User: The target is the hydrolase RBBP9: MPLKKVVIVPGNGAGDVEHCNWYGWVHKQTNKIPGLSCQLKNMPDPVTARESIWLPFMEKDLLCDEETVIIGHSSGAAAAMRYAETHKVFGIILVGAYTSDLGDENERESGYFSRPWEWDKIRANVKHIVQFGSTDDPFLPWEEQQEVADGLKAELHKYTDRGHFQNTHFPELIDSVRKLTKAG
The starting design is a 91-residue minibinder: GKREVLRASIYKKKGGKTILYAEVESAEELRDKLSEEELELLREYFREIREAIRSGSDEAESAVHVKYHRLFKERFGVIVLVSFDLEEVEE

The predicted pose of the binder on its target:
Amino acid sequence: MPLKKVVIVPGNGAGDVEHCNWYGWVHKQTNKIPGLSCQLKNMPDPVTARESIWLPFMEKDLLCDEETVIIGHSSGAAAAMRYAETHKVFGIILVGAYTSDLGDENERESGYFSRPWEWDKIRANVKHIVQFGSTDDPFLPWEEQQEVADGLKAELHKYTDRGHFQNTHFPELIDSVRKLTKAG
Amino acid sequence: GKREVLRASIYKKKGGKTILYAEVESAEELRDKLSEEELELLREYFREIREAIRSGSDEAESAVHVKYHRLFKERFGVIVLVSFDLEEVEE
């Protein structure tokens, strides 16, 4: 099935997501691509990003389905991966993905890190897996980002100087979206 | 027209839990809540990120974020996220 929709799932702690990081810019650029629509909404439970709240919201409010690419940043990457364990989607684009609660109580409370990652299930449910990671991310150990890439066999875009991906533009992500519209 | 919108979200840890402490469009909104050292560092972050964005260099923008994330974490144990966008405004 062709790609019809892109959903951006932000990192936890984002204020107004339209004005945070690259989310608004990618939202606008993606909406300019013929045949494609993009959703970007402020998330419920934005600080803890609890799995029990975010996954139902992605299914029932954002309507992520087999014609959807989910772009997930940080906590949103964790949400995208957990969603894909049990739901078929066209693709996932992960920005700053990681595998553990990092020893942080808020991350533990989120629920995403309470059990092993089911890499085989994710790969079975997702046609295209793209990952952007940076070795200088001040929050996320590279070893965890590499673990995601290995488990998912992701198309990894590895950087040394992008920090936590907080720039106002992200042209390489848009390049990946355009490429996916053609992979049909 | 359009106006520049620059926002800082500041998070602190309390009992191992990350708590949103403040969300502001200028360091001066936090004059009564932050130490002078924290305020000056936030002023520098706003100044440098605005300059980097206006330069059009994504590499410069990334370098500013990395610099200030490290400084805030190392000196004060806080997480600061700064975002920038151009908003449509009506007269």
How does it sit?

Advisor: All structures and outcomes here are computed, not measured. The binder lies mostly against target loops. Its second helix meets target Phe139, Gln166, Asn167 and Thr168, while its three strands reach target residues including Gly13, His19, Asp104 and Asn106.

User: What do Y11L and L81F do together?

Advisor: Binder Tyr11, on the first strand, hydrogen-bonds to the backbone of target Gly13, and Leu81, on the third, grazes target Gln166. The variant scores far above the start and becomes the running best. Leu11 lightly brushes target Asn12, Gly13 and Val47, Phe81 rests against target Phe139, and binder Ser9 gains hydrogen bonds to the target backbone. Aromatic packing and a closer-fitting strand may both help, but neither mutation is isolated.

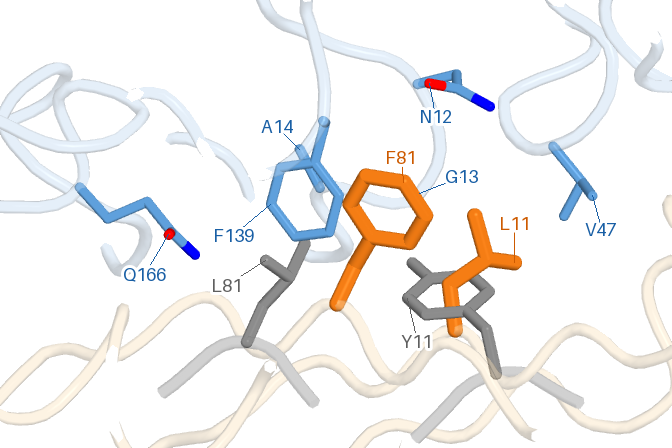
Y11L and L81F near target Gly13, Val47 and Phe139, with old side chains gray, new ones orange and target residues blue. In every panel, a dashed line is a polar contact in that particular model; the text follows the consensus of the predictions, so the two can differ.

User: On that background, what about G16K with D85Q?

Advisor: The binder's loop residue Gly16 bonds backbone to backbone with target Glu105, and third-strand Asp85 hydrogen-bonds to target His19. Predicted binding is much weaker, so both mutations are dropped. Lys16 keeps its backbone bond and touches target Gly103 and Asp104, while Gln85 meets His19 without bonding. Losing either that bond or glycine's flexibility could be responsible.

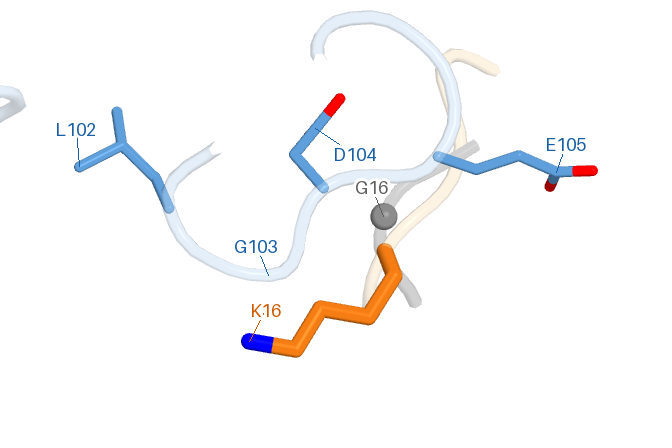
G16K beside target Gly103, Asp104 and Glu105.

User: And F84W?

Advisor: Phe84, on the binder's third strand, shares a backbone hydrogen bond with target Asn21. This variant ranks lower than the running best. Trp84 loses the bond and only skims target Thr168, and binder Ser9 loses contacts too, suggesting that the larger ring shifts the sheet.

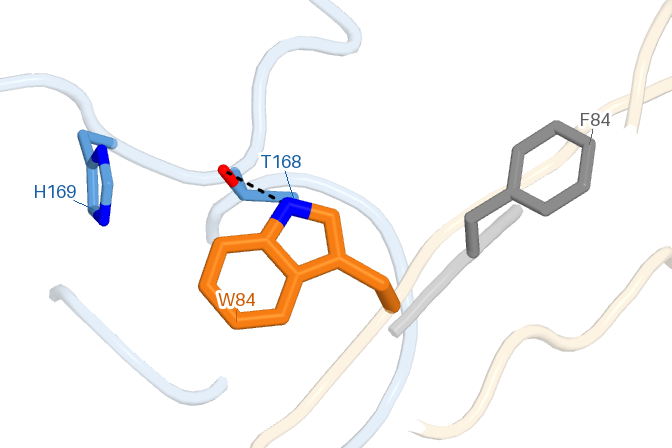
F84W near target Thr168 and His169, with the old binder overlaid on the new pose.

User: How do G16R and K17G fare?

Advisor: Both binder positions contact target Glu105, Gly16 through its backbone and second-strand Lys17 by packing. The pair underperforms in silico and is set aside. Arg16 bonds to the backbone of target Gly103 but approaches target Arg108, and Gly17 makes no lasting contact. Charge repulsion or altered loop geometry may contribute.

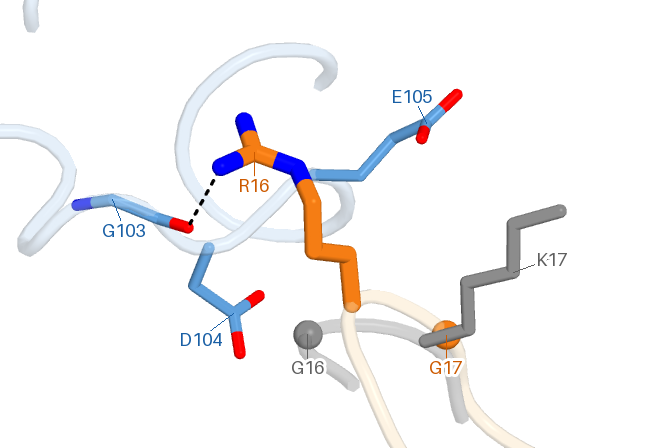
G16R and K17G with target Gly103, Asp104 and Glu105.

User: What happens with E61S?

Advisor: Glu61, on the binder's second helix, lies against target Asn167 and hydrogen-bonds to both backbone and side chain of target Thr168. The mutation is predicted to impair binding, so glutamate stays. Ser61 merely grazes Asn167 and seems too short to make those bonds, even though binder Asp58 picks up others nearby.

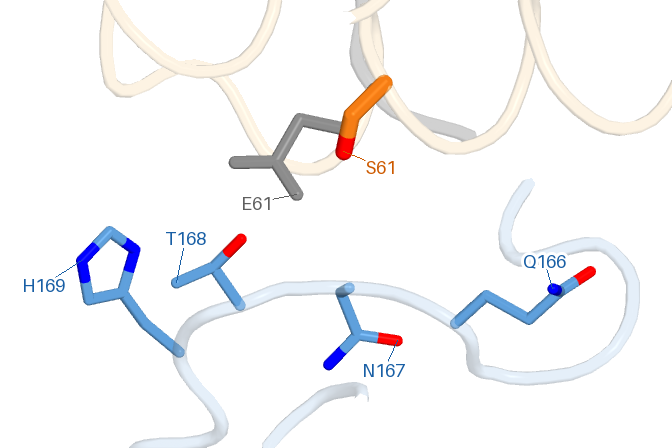
E61S beside target Asn167 and Thr168.

User: What about K17Y?

Advisor: Binder Lys17 leans on target Glu105. The variant ranks about level with the running best, which stands. Tyr17 makes the same contact, so a positive charge appears unnecessary here.

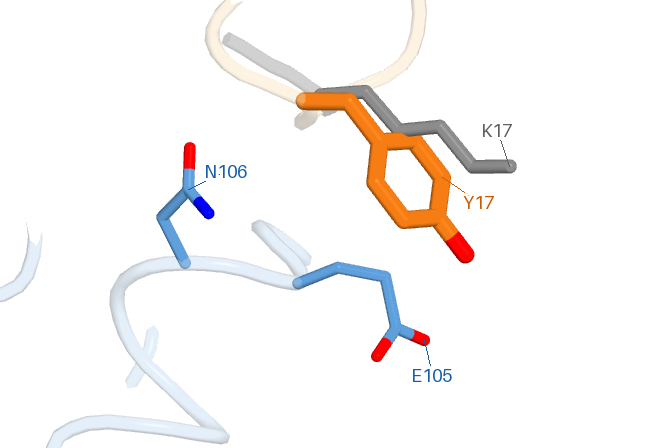
K17Y near target Glu105 and Asn106.

User: And F84Q?

Advisor: Binder Phe84 holds target Asn21 through its backbone. Predicted binding is essentially unchanged, and the mutation is not kept. Gln84 preserves that bond and adds one to the backbone of target Gln166, while hydrogen bonds elsewhere come and go. Set beside tryptophan, this suggests the backbone pairing matters more than the ring.

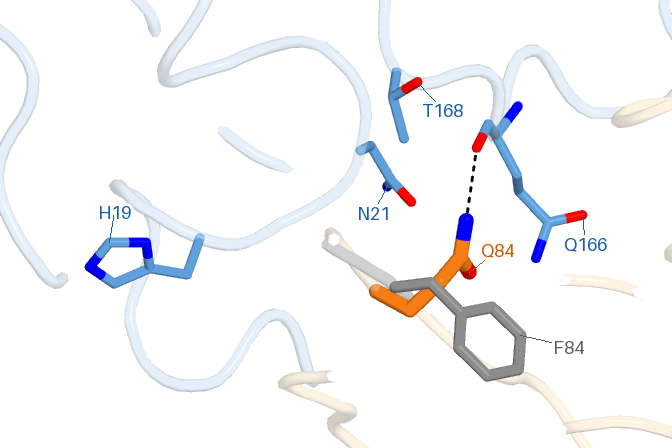
F84Q among target His19, Asn21, Gln166 and Thr168.

User: What do S62N and V66Y do?

Advisor: On the binder's second helix, Ser62 touches target Arg162 and bonds to target Asn167, and Val66 touches target Pro138. The variant scores about the same, leaving the running best in place. Asn62 still bonds to Asn167 and reaches the backbone of target Asp161, while Tyr66 finds no stable partner. Gains and losses may cancel.

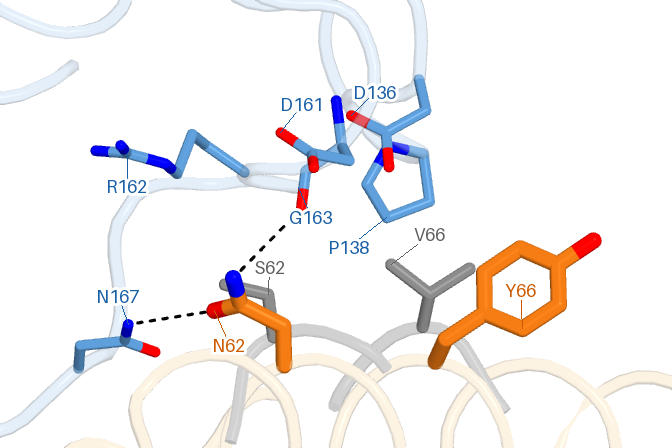
S62N and V66Y near target Pro138, Asp161 and Asn167.

User: How about H69D with I79G?

Advisor: Binder His69, on the second helix, lies against target Pro138 and Phe139, and third-strand Ile79 also meets Phe139. This variant ranks far lower and is discarded. Asp69 retains both contacts, but Gly79 loses touch. Stripping hydrophobic cover from Phe139, putting a charge beside it or loosening the strand could each be costly.

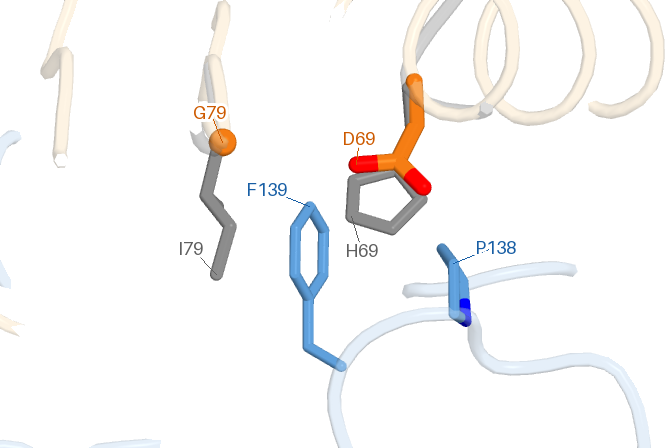
H69D and I79G beside target Pro138 and Phe139.

User: And E61F with H65N?

Advisor: Binder Glu61 bonds to target Thr168, and His65, a helical turn along, rests on target Gln166. The pair scores far below the running best. Phe61 touches target Gln166 and Asn167, but its ring cannot replace the hydrogen bonds, and Asn65 hardly reaches Gln166. Both losses plausibly count.

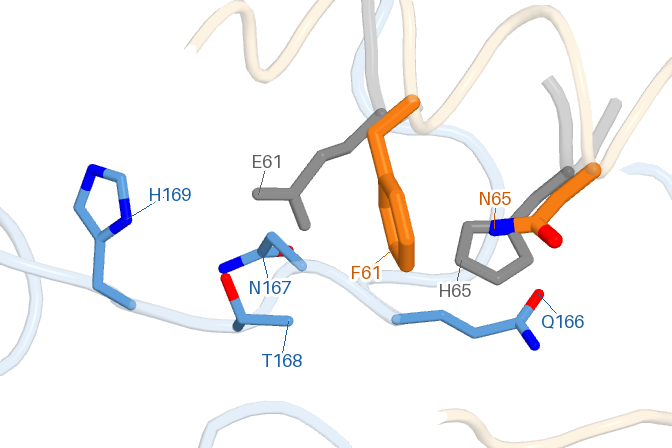
E61F and H65N with target Gln166, Asn167 and Thr168.

User: What does S9L do?

Advisor: Ser9, on the binder's first strand, touches target Ala14 and bonds to the backbones of target Gly13 and Gly15. Predicted binding is weaker, so serine stays. Leu9 contacts all three but bonds to none. That stretch of backbone probably suits a small hydroxyl group better than hydrocarbon bulk.

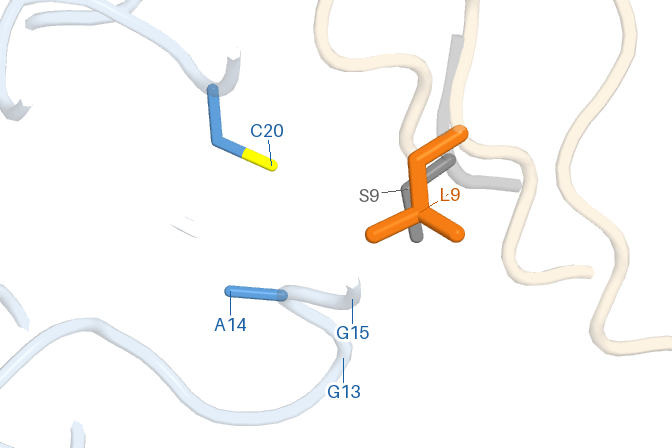
S9L against target Gly13, Ala14 and Gly15.

User: What about T18V?

Advisor: Thr18, on the binder's second strand, touches target Val47 and hydrogen-bonds to target Asn106. The mutation is predicted to improve binding and joins the running best. Val18 nestles against both residues, and binder Lys17 gains a salt bridge to target Glu105. A methyl in place of the hydroxyl may better suit the nonpolar Val47.

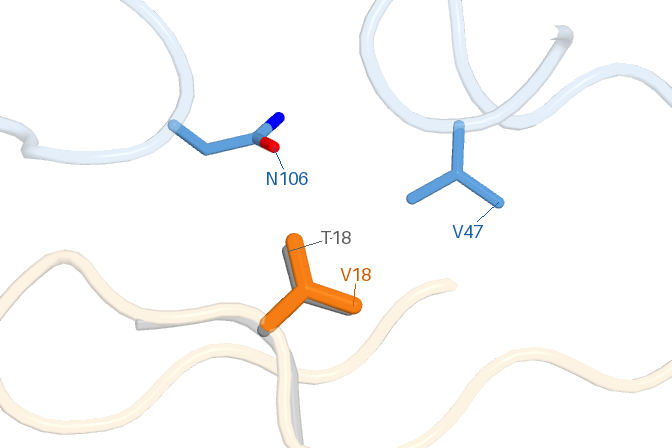
T18V beside target Val47 and Asn106.

User: From there, how do S9T and H69A fare?

Advisor: Binder Ser9 now touches target Ala14 and bonds to target Gly15, while binder His69 meets target Pro138 and Phe139. The variant roughly ties with the running best and is not adopted. Thr9 touches Ala14 and Gly15 without the bond, and Ala69 keeps both neighbours. Unless the effects offset each other, small size may matter more than bonding at position 9, and the histidine ring looks dispensable.

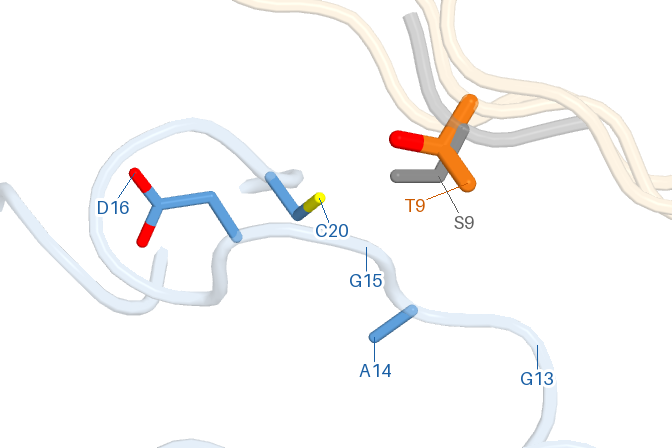
S9T near target Ala14 and Gly15.

User: And K17M with E61D?

Advisor: Binder Lys17 forms its salt bridge with target Glu105, and binder Glu61 grips target Asn167 and Thr168. The pair underperforms by a wide margin in silico and is dropped. Met17 instead meets target Val47 and Asn106. Asp61 bonds to the Thr168 side chain but loses its backbone and Asn167. Shorter reach would fit the other position 61 variants, though the missing salt bridge may contribute.

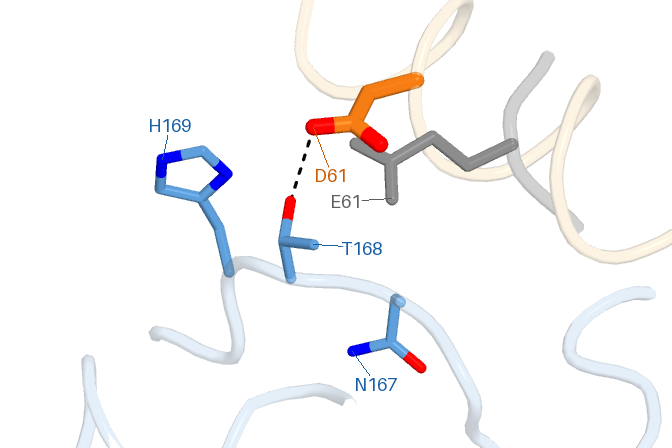
E61D beside target Asn167, Thr168 and His169.

User: What happens with G16E?

Advisor: Binder Gly16 now pairs with the backbones of target Glu105 and Asn106. The variant ranks lower than the running best. Glu16 gains a salt bridge to target Arg108 but loses the Asn106 bond. Since variants with either charge here fall behind, the loop probably favors a shape that glycine adopts most easily.

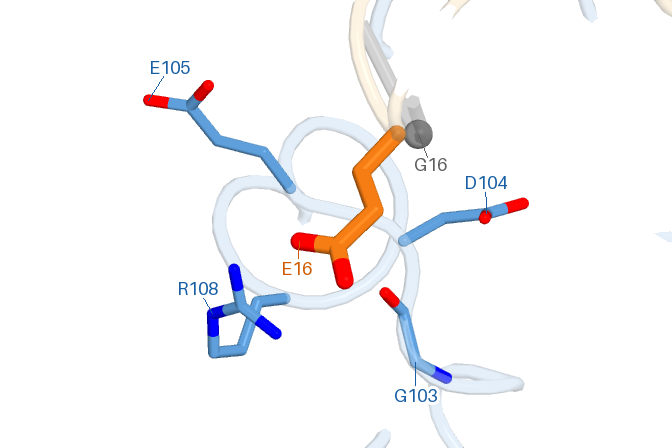
G16E near target Asp104, Glu105 and Arg108.

User: And I53Q?

Advisor: Ile53, on the binder's first helix, sits against target Thr168. The variant scores below the running best. Gln53 keeps that contact, while binder Glu23 and Phe84 lose bonds to target Asp16 and Asn21, respectively. The local contacts do not explain the result, though a nonpolar side chain may seat the helix better.

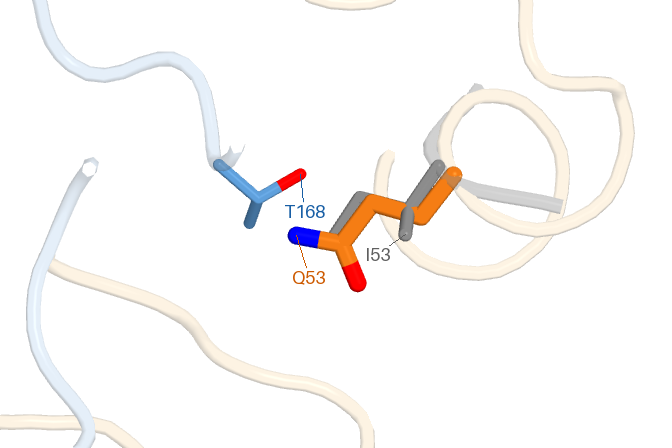
I53Q beside target Thr168.

User: Which design is best overall?

Advisor: The one carrying Y11L, L81F and T18V, which ranks far higher than the start and has a confidently predicted interface: GKREVLRASILKKKGGKVILYAEVESAEELRDKLSEEELELLREYFREIREAIRSGSDEAESAVHVKYHRLFKERFGVIVFVSFDLEEVEE

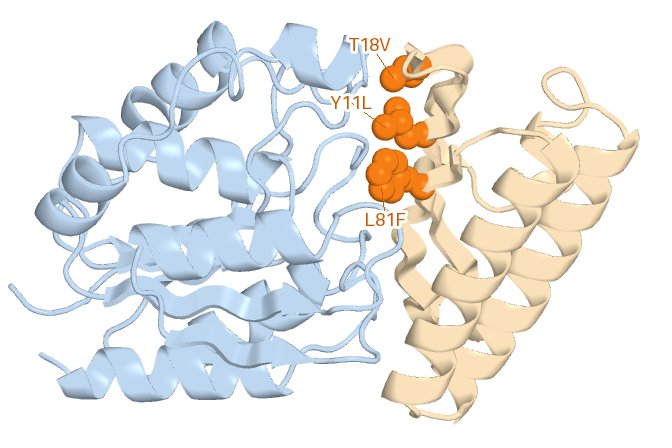
The final complex, with the target pale blue, the binder pale orange and side chains that differ from the start as orange spheres.

User: What does this target want from a binder?

Advisor: The predictions favor nonpolar side chains at two patches: binder Leu11 and Val18 around target Val47, and binder Ile79 and Phe81 around target Phe139. Of these, only Val18 is assessed alone. They also favor a long hydrogen-bonding glutamate at binder position 61, with nonpolar Ile53, at target Thr168, and possibly His65 at target Gln166. Against the target's backbone, they favor glycine at binder position 16, a small residue at 9 and intact backbone pairing at 84.

They disfavor bulk at binder position 9, tryptophan at 84, charged replacements for Gly16, glutamine at 53, and shorter or aromatic substitutes for Glu61. Added contacts, even a salt bridge, need not strengthen predicted binding when existing backbone hydrogen bonds are lost.